# Substitutions in a nanobody directed at a transcription elongation factor

A phenylalanine at the end of a helix marks the site studied here, on a transcription elongation factor from Alphaproteobacteria. The binder was a 117-residue nanobody, numbered sequentially along its chain. All structures and changes in binding reported here were predicted, and none was measured.

Target sequence: MASERSAAELDQDPLIVADGRQSDAAAALQRGVCRTLRAFGHSVITELPLANGRRADVVALSASGDIMIVEIKSCLTDYRTDGKWHEYLDFCDRLYFAVSADFPNEVIPERAGLILADRYGAELVREPTEERLNAARRKTMMLCFARAAALRLQHHLDPGCGLRS

Starting nanobody: QVQLQESGGGLVEAGGSLRLSCLGSGLTSSIESNGWFRQAPGKEREFVASIVRIDGITNYADSVKGRFTISRDNAKNTVYLQMSSLKPEDTAVYYCAGMKRLRPFVWGQGTQVTVSS

Structure prediction before any mutation:
């Protein structure tokens, strides 16, 4: 886990993750979600900028090309101040909210799935309504995922490489 | 329509090895990933290892990485867990699972592994 943080020299490129605004509580939930998604065989990336200007907390890509977004809500205030969560629906096949066990689950819209998480793992409580991306949007999201992952890997391996175009 | 059957558990001394097997039958193509989980007495079931059906990519819990190896024999429709350098804390009932999306949807009956000190 230290490798991403040891790359604190990361530049301002929006595809290179800086987690300076994430609370300790949100980071714990994110850790558990990502560990569980990987355990089930999905590739994950965090803090992925989307074409509409939003940033998805966690994006998972299945081996068969399914795209999932998981938004982390560590407290009720976080959820209530995000009035535009529905805008993530254009970028995934399935949208989930991940919350802690003490979160009031009933406020999470039934359109979205529900995940209970802690720092060690996550459990699916409710599946979302699935609306599969059309081919053009799927290709765009797969490219966005792949390009972000490749850039972050190269930056991790060679932190000075961010000056190349 | 999918059934999983574990075998290969038993009693072994610390430092020893065991290989668990998980035989699949029925509509096993519905499984995206096979997993091994374990449950020690009084504890929750925990993830041990997984293997993705399509590309064979594996993942391991930190506590077993470097000691356990998951593999799949497609011809025999069997998933294996090779366990080495066993420790008393590895004592548990081991469960084979078929997983899709974000949850296991089929489990075997479990096989007991007991590591004596």
């Amino acid at each position: 886990m230290a490798s991403e943080r040891s790359a604190a020299e990361l530049d301002q490129d929006p595809l290179i993750v800086a987690d300076g605004r994430q609370s300790d509580a949100a980071a714990a939930l994110q850790r558990g979600v990502c560990r569980t998604l990987r355990a089930f065989g999905h590739s994950v990336i965090t803090e992925l900028p989307l074409a509409n200007g939003r940033r998805a907390d966690v994006v998972a890509l299945s081996a068969s090309g399914d795209i999932m977004i998981v938004e982390i809500k560590s407290c009720l205030t976080d959820y209530r101040t995000d009035g535009k969560w529905h805008e993530y629906l254009d970028f995934c096949d399935r949208l989930y909210f991940a919350v802690s066990a003490d979160f009031p689950n009933e406020v999470i819209p039934e359109r979205a799935g529900l995940i209970l998480a802690d720092r060690y793992g996550a459990e699916l409580v409710r599946e979302p309504t699935e609306e599969r991306l059309n081919a053009a949007r799927r290709k765009t999201m797969m490219l966005c995922f792949a390009r972000a992952a490749a850039l972050r890997l190269q930056h991790h391996l060679d932190p000075g490489c961010g000056l190349r175009s | 329509q999918v059934q999983l059957q574990e075998s290969g558990g038993g009693l072994v001394e610390a430092g020893g090895s065991l290989r668990l097997s998980c035989l699949g039958s029925g509509l096993t193509s519905s499984i995206e990933s096979n997993g091994w989980f374990r449950q020690a007495p009084g504890k929750e079931r925990e993830f041990v290892a997984s293997i993705v059906r399509i590309d064979g990519i594996t993942n391991y819990a930190d506590s077993v990485k470097g000691r356990f190896t998951i593999s799949r024999d497609n011809a025999k429709n069997t998933v294996y867990l090779q366990m080495s350098s066993l420790k008393p804390e590895d004592t548990a009932v081991y469960y084979c699972a078929g997983m899709k999306r974000l949850r296991p949807f089929v489990w075997g009956q479990g096989t007991q592994v007991t590591v004596s000190s």

Initially, the nanobody's S33, M99 and P104 contacted that phenylalanine, target F40. CDR2 lay along target R38 to G41, while CDR3 reached nearby strands. Each trial modified the best design so far, termed the reference.

## Trial 1: R101K

Scoring of R101K in CDR3 placed its predicted binding below the reference. Lysine retained arginine's backbone hydrogen bond to target H42, its salt bridge with E130 and its packing against the like-charged R94. The contacts did not explain the decline, and R101 stayed.

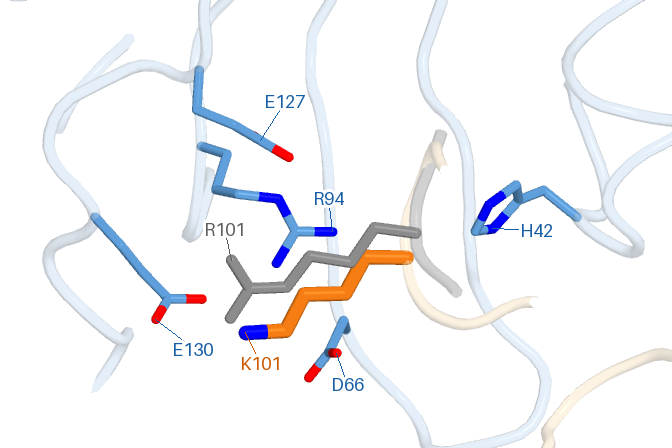
R101K near target H42, R94 and E130, with the old side chain gray, the new one orange and target residues blue. Dashes in these pictures mark polar contacts in a single prediction; a bond that most other predictions lack is treated as absent in the text.

## Trial 2: S50Y

The S50Y variant was predicted to perform far worse than the reference and was discarded. Serine in CDR2 had hydrogen-bonded to the backbone of target A39, whereas tyrosine yielded no reliable complex. So close an approach to the backbone probably left no room for a ring.

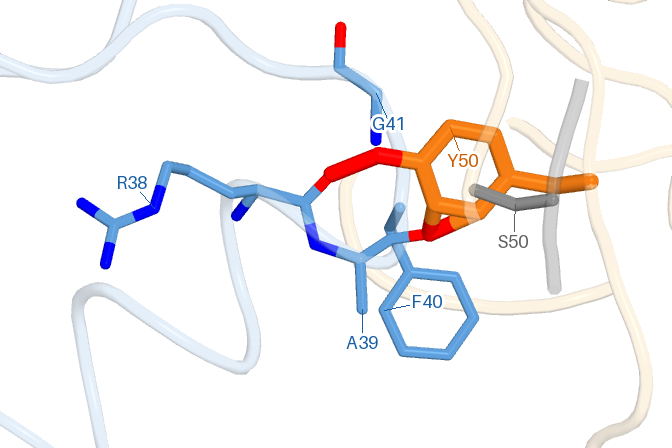
S50Y beside target R38, A39, F40 and G41.

## Trial 3: S33T, R101K and R103Y

According to the model, S33T, R101K and R103Y together likely enhanced binding. In CDR1, T33 kept the hydrogen bond to the target F40 backbone and added packing on that residue, plausibly through its extra methyl group. In CDR3, Y103 extended the packing from target L124 to E127, while K101 lost the E130 salt bridge.

No single substitution could be credited. All three entered the reference, although R101K alone had been unfavorable.

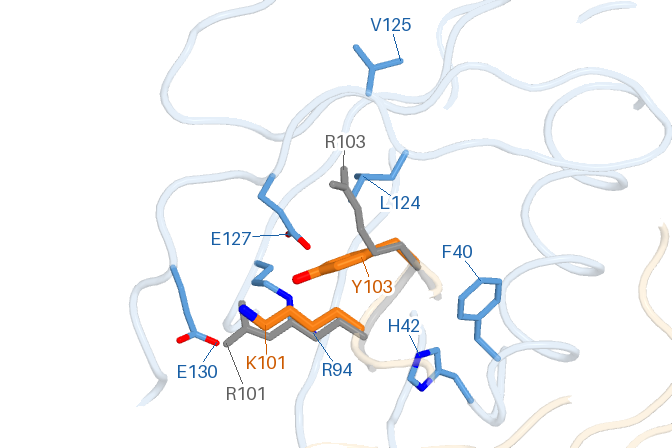
R101K and R103Y with target H42, R94, L124, E127 and E130.

## Trial 4: D55N, L102I and P104G

Scoring placed the predicted binding of D55N, L102I and P104G far below the reference, and the set was dropped. D55 in CDR2 had only grazed target A63, but in CDR3 L102 had packed against target L37, Y96 and L124, and P104 against F40. The variant could not be placed with confidence. Earlier branching at 102 or the flexibility of glycine may have disturbed the loop, though these effects were not separated.

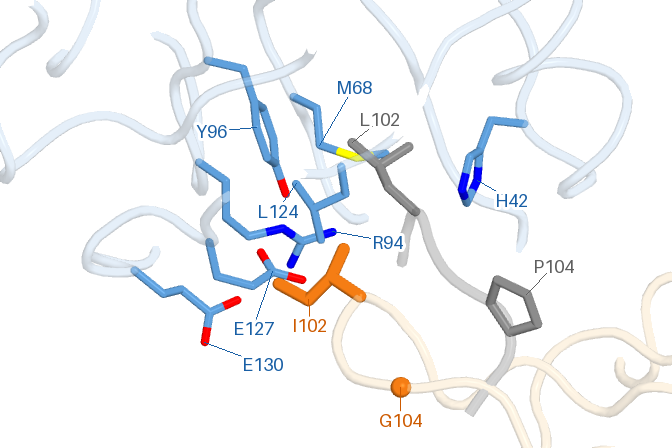
L102I and P104G laid onto the reference pose, near target M68, Y96 and L124.

## Trial 5: N59Y

The N59Y variant was predicted to outperform the reference, and replaced it. Asparagine in CDR2 had packed on target R38 and hydrogen-bonded to its backbone. Tyrosine gave up that bond but packed on both R38 and A39, suggesting that a broad ring suited this face of the helix better than a small amide.

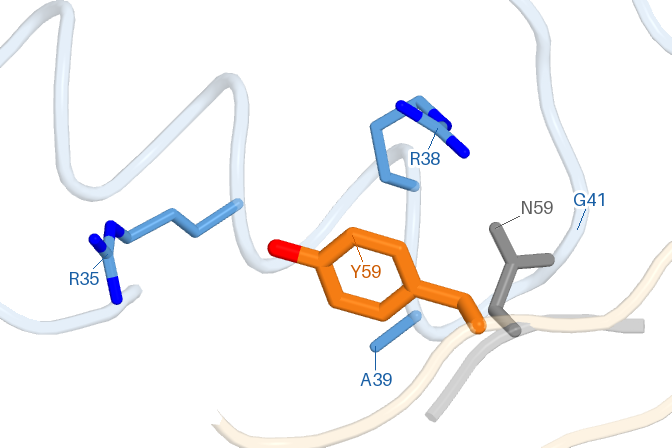
N59Y beside target R35, R38 and A39.

## Trial 6: V52H, Y59W and Y103V

From the model, V52H, Y59W and Y103V likely diminished binding greatly, and none was kept. V52 in CDR2 had rested on target G41, Y59 on R38 and A39, and Y103 on L124 and E127. No dependable pose emerged for the variant. Crowding in CDR2 or lost reach at 103 could each have contributed.

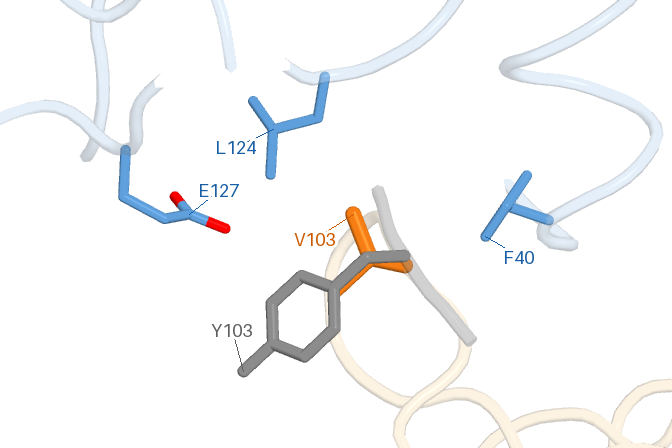
Y103V laid onto the reference pose, with target F40, L124 and E127.

## Trial 7: Y103R

Scoring of Y103R placed its predicted binding level with the reference, which kept tyrosine. Arginine exchanged packing on target L124 and E127 for a salt bridge with E127. The nanobody's K101 also regained its bridge to target E130 and stopped packing on R94. Charge pairing apparently compensated for the lost packing.

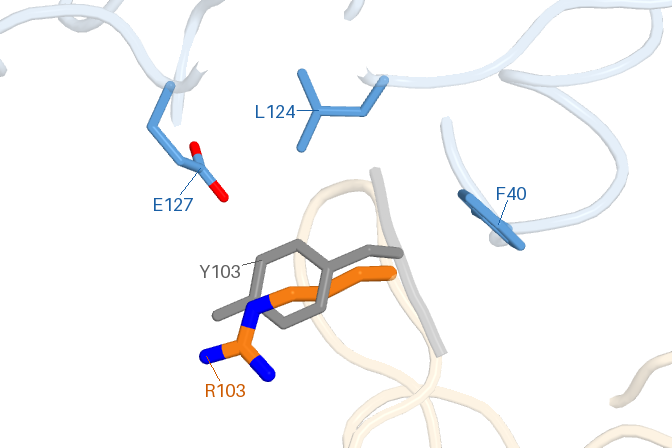
Y103R with target F40, L124 and E127.

## Trial 8: S50Y

In the updated background, the S50Y variant was again predicted to perform far worse than the reference. The hydrogen bond from serine to the target A39 backbone gave way to an unresolved binding mode. The intervening substitutions had apparently made no room for tyrosine, and S50 remained.

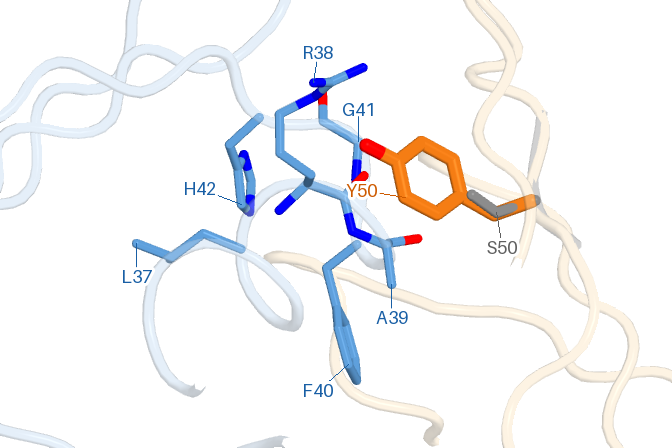
S50Y laid onto the reference pose, along target L37 to H42.

## Trial 9: L102V

According to the model, L102V likely caused a large loss of binding. Leucine had reached target L37, Y96 and L124, whereas valine reached only Y96. New packing of nanobody F37 on target F40 did not compensate. Valine was probably too short to span this hydrophobic patch, and L102 was retained.

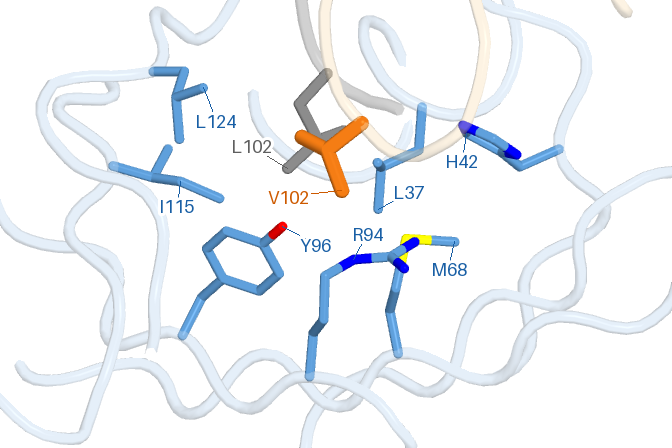
L102V among target L37, M68, Y96, I115 and L124.

## Trial 10: S50T, D55V and P104H

Scoring put the predicted binding of S50T, D55V and P104H far below the reference, and all were rejected. The nanobody adopted a different pose. T50 packed on target A51 and bonded to its backbone instead of that of A39. V55 and H104, whose predecessors lay at target A63 and F40, merely brushed T140 and Q12. The shift could not be assigned to one substitution.

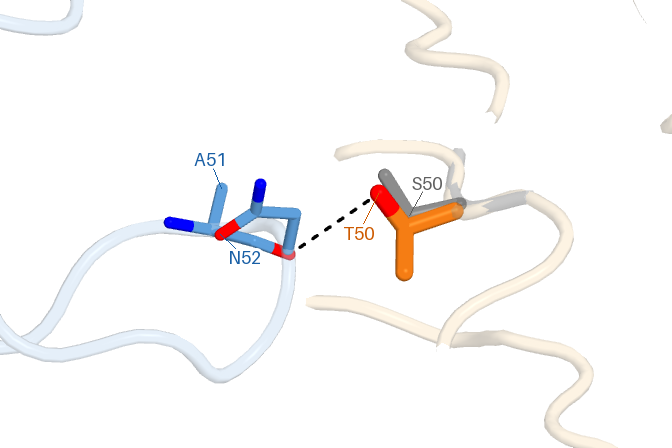
S50T near target A51 and N52, with the old binder laid onto the new pose.

## Trial 11: E32Y, Y59V and M99L

The variant with E32Y, Y59V and M99L was predicted to perform far worse than the reference and was set aside. It removed the like-charge pairing of CDR1 residue E32 with target D66, but gave no credible complex. Losing the Y59 ring over target R38 and A39, or placing a branched residue where M99 in CDR3 met F40, may have outweighed any relief.

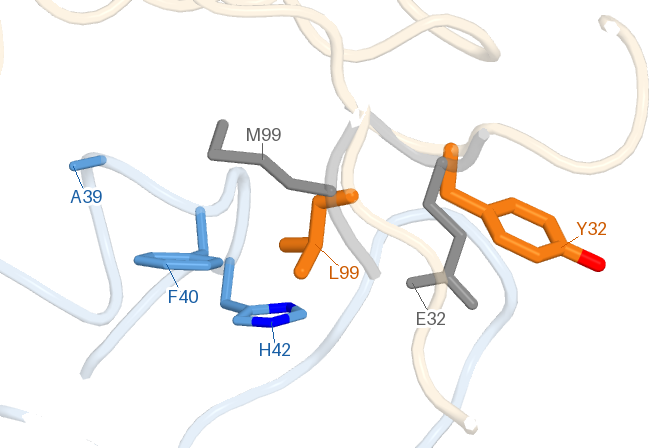
E32Y and M99L laid onto the reference pose, near target A39, F40 and H42.

## Trial 12: P104V

From the model, P104V likely enhanced binding, and it joined the reference. Valine packed on target F40 as proline had, while the nanobody's L102 gained contact with F40 and lost it with L124. Releasing the proline constraint while keeping a compact nonpolar side chain may have let CDR3 settle around the ring.

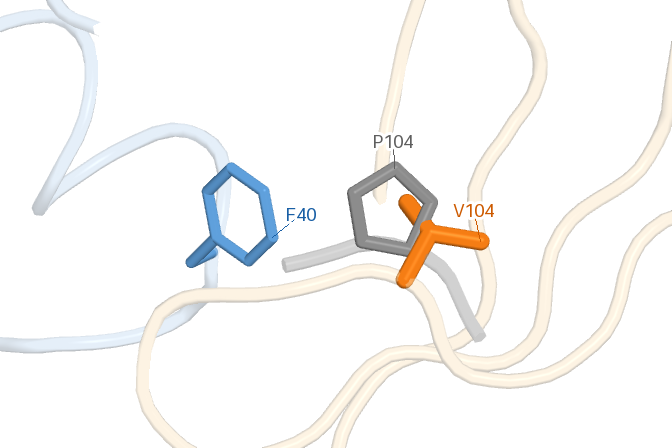
P104V against target F40.

## Trial 13: E32K, T33S and K100L

Scoring placed the predicted binding of E32K, T33S and K100L far below the reference, which stayed unchanged. Lysine at 32 could in principle have paired with target D66, but the model found no convincing arrangement. T33S removed a methyl group beside target F40, and K100 in CDR3 had scarcely touched that residue. These contacts did not readily account for so large a decline.

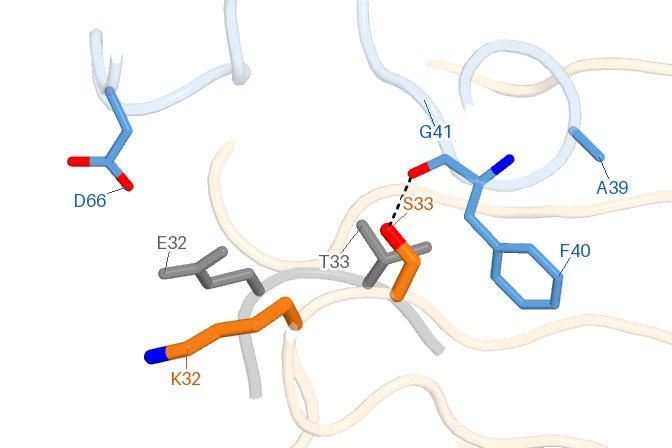
T33S and E32K near target F40, G41 and D66.

## Trial 14: K101R

The K101R variant was predicted to perform on par with the reference, so lysine stayed. Both residues made a backbone hydrogen bond to target H42 and packed on R94. Arginine traded a salt bridge with D66 for one with E127, and brought its charge close to R94. The nanobody's L102 gained target L37, while Y103 lost E127. Given trial 1, the preference between these basic residues appeared to depend on background.

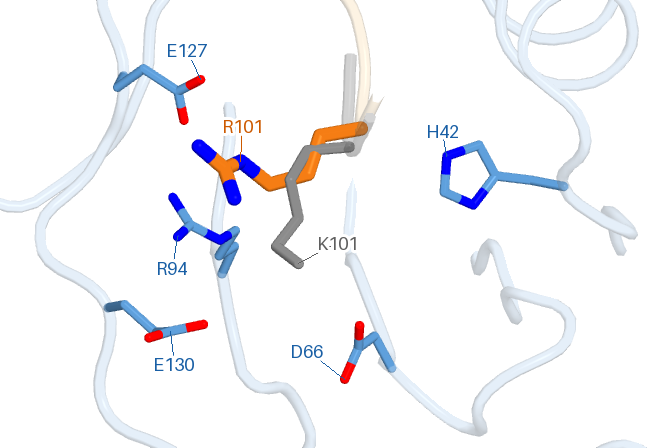
K101R with target H42, D66, R94, E127 and E130.

## Trial 15: E32Y, M99L and Y103F

According to the model, E32Y, M99L and Y103F likely weakened binding sharply, and they were not adopted. E32 had lain near target D66, M99 on F40, and Y103 on L124 and E127. The variant's placement was uncertain. It shared E32Y and M99L with trial 11, casting suspicion on that pair without isolating either.

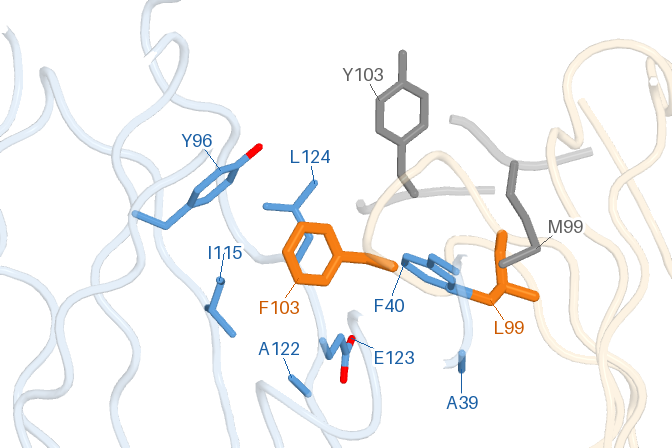
Y103F and M99L with target F40, I115 and L124.

## Trial 16: Y103F

Scoring of Y103F alone placed its predicted binding far below the reference, and tyrosine was kept. Without the hydroxyl, the ring left target E127 and packed on T36, I115 and L124. The nanobody's L102 lost target F40 and I115 and gained L37. Since arginine had been tolerated, a polar tip may have kept residue 103 from intruding on the hydrophobic patch used by L102.

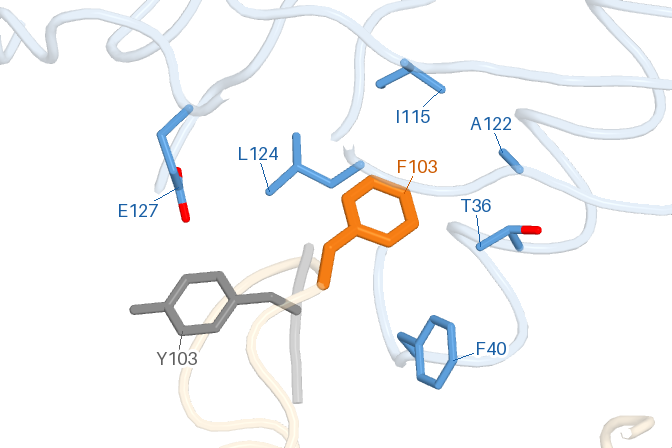
Y103F with target T36, F40, I115, L124 and E127.

## The final design

The best design came from trial 12 and carried S33T, N59Y, R101K, R103Y and P104V. Its predicted binding was far better than that of the starting nanobody, and its interface was modelled with confidence.

Final sequence: QVQLQESGGGLVEAGGSLRLSCLGSGLTSSIETNGWFRQAPGKEREFVASIVRIDGITYYADSVKGRFTISRDNAKNTVYLQMSSLKPEDTAVYYCAGMKKLYVFVWGQGTQVTVSS

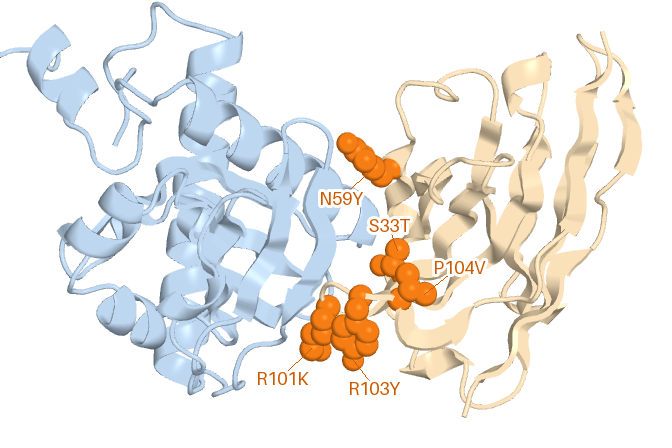
The final complex, with the target pale blue, the nanobody pale orange and the side chains that differ from the start as orange spheres.

## What the target wanted from a binder

The predictions favored nonpolar packing around target F40, supplied by nanobody T33, M99, L102 and V104. Leucine at 102 also reached target M68, Y96 and I115. Along the helix, they favored a small serine at 50 bonded to the target A39 backbone and a tyrosine at 59 covering R38 and A39. Nanobody V52 on target G41, framework F47 on A39 and the salt bridge from framework D62 to R35 completed this face, although none was tested alone.

Near the target's acidic D66, E127 and E130, the predictions accepted lysine or arginine at 101 and favored a long, polar-tipped residue at 103, either tyrosine or arginine. The clearest substitutions to avoid were tyrosine at 50, valine at 102 and phenylalanine at 103. The like-charge pairing of nanobody E32 with target D66 remained unresolved, because E32 was replaced only in combinations, all with much poorer predicted binding.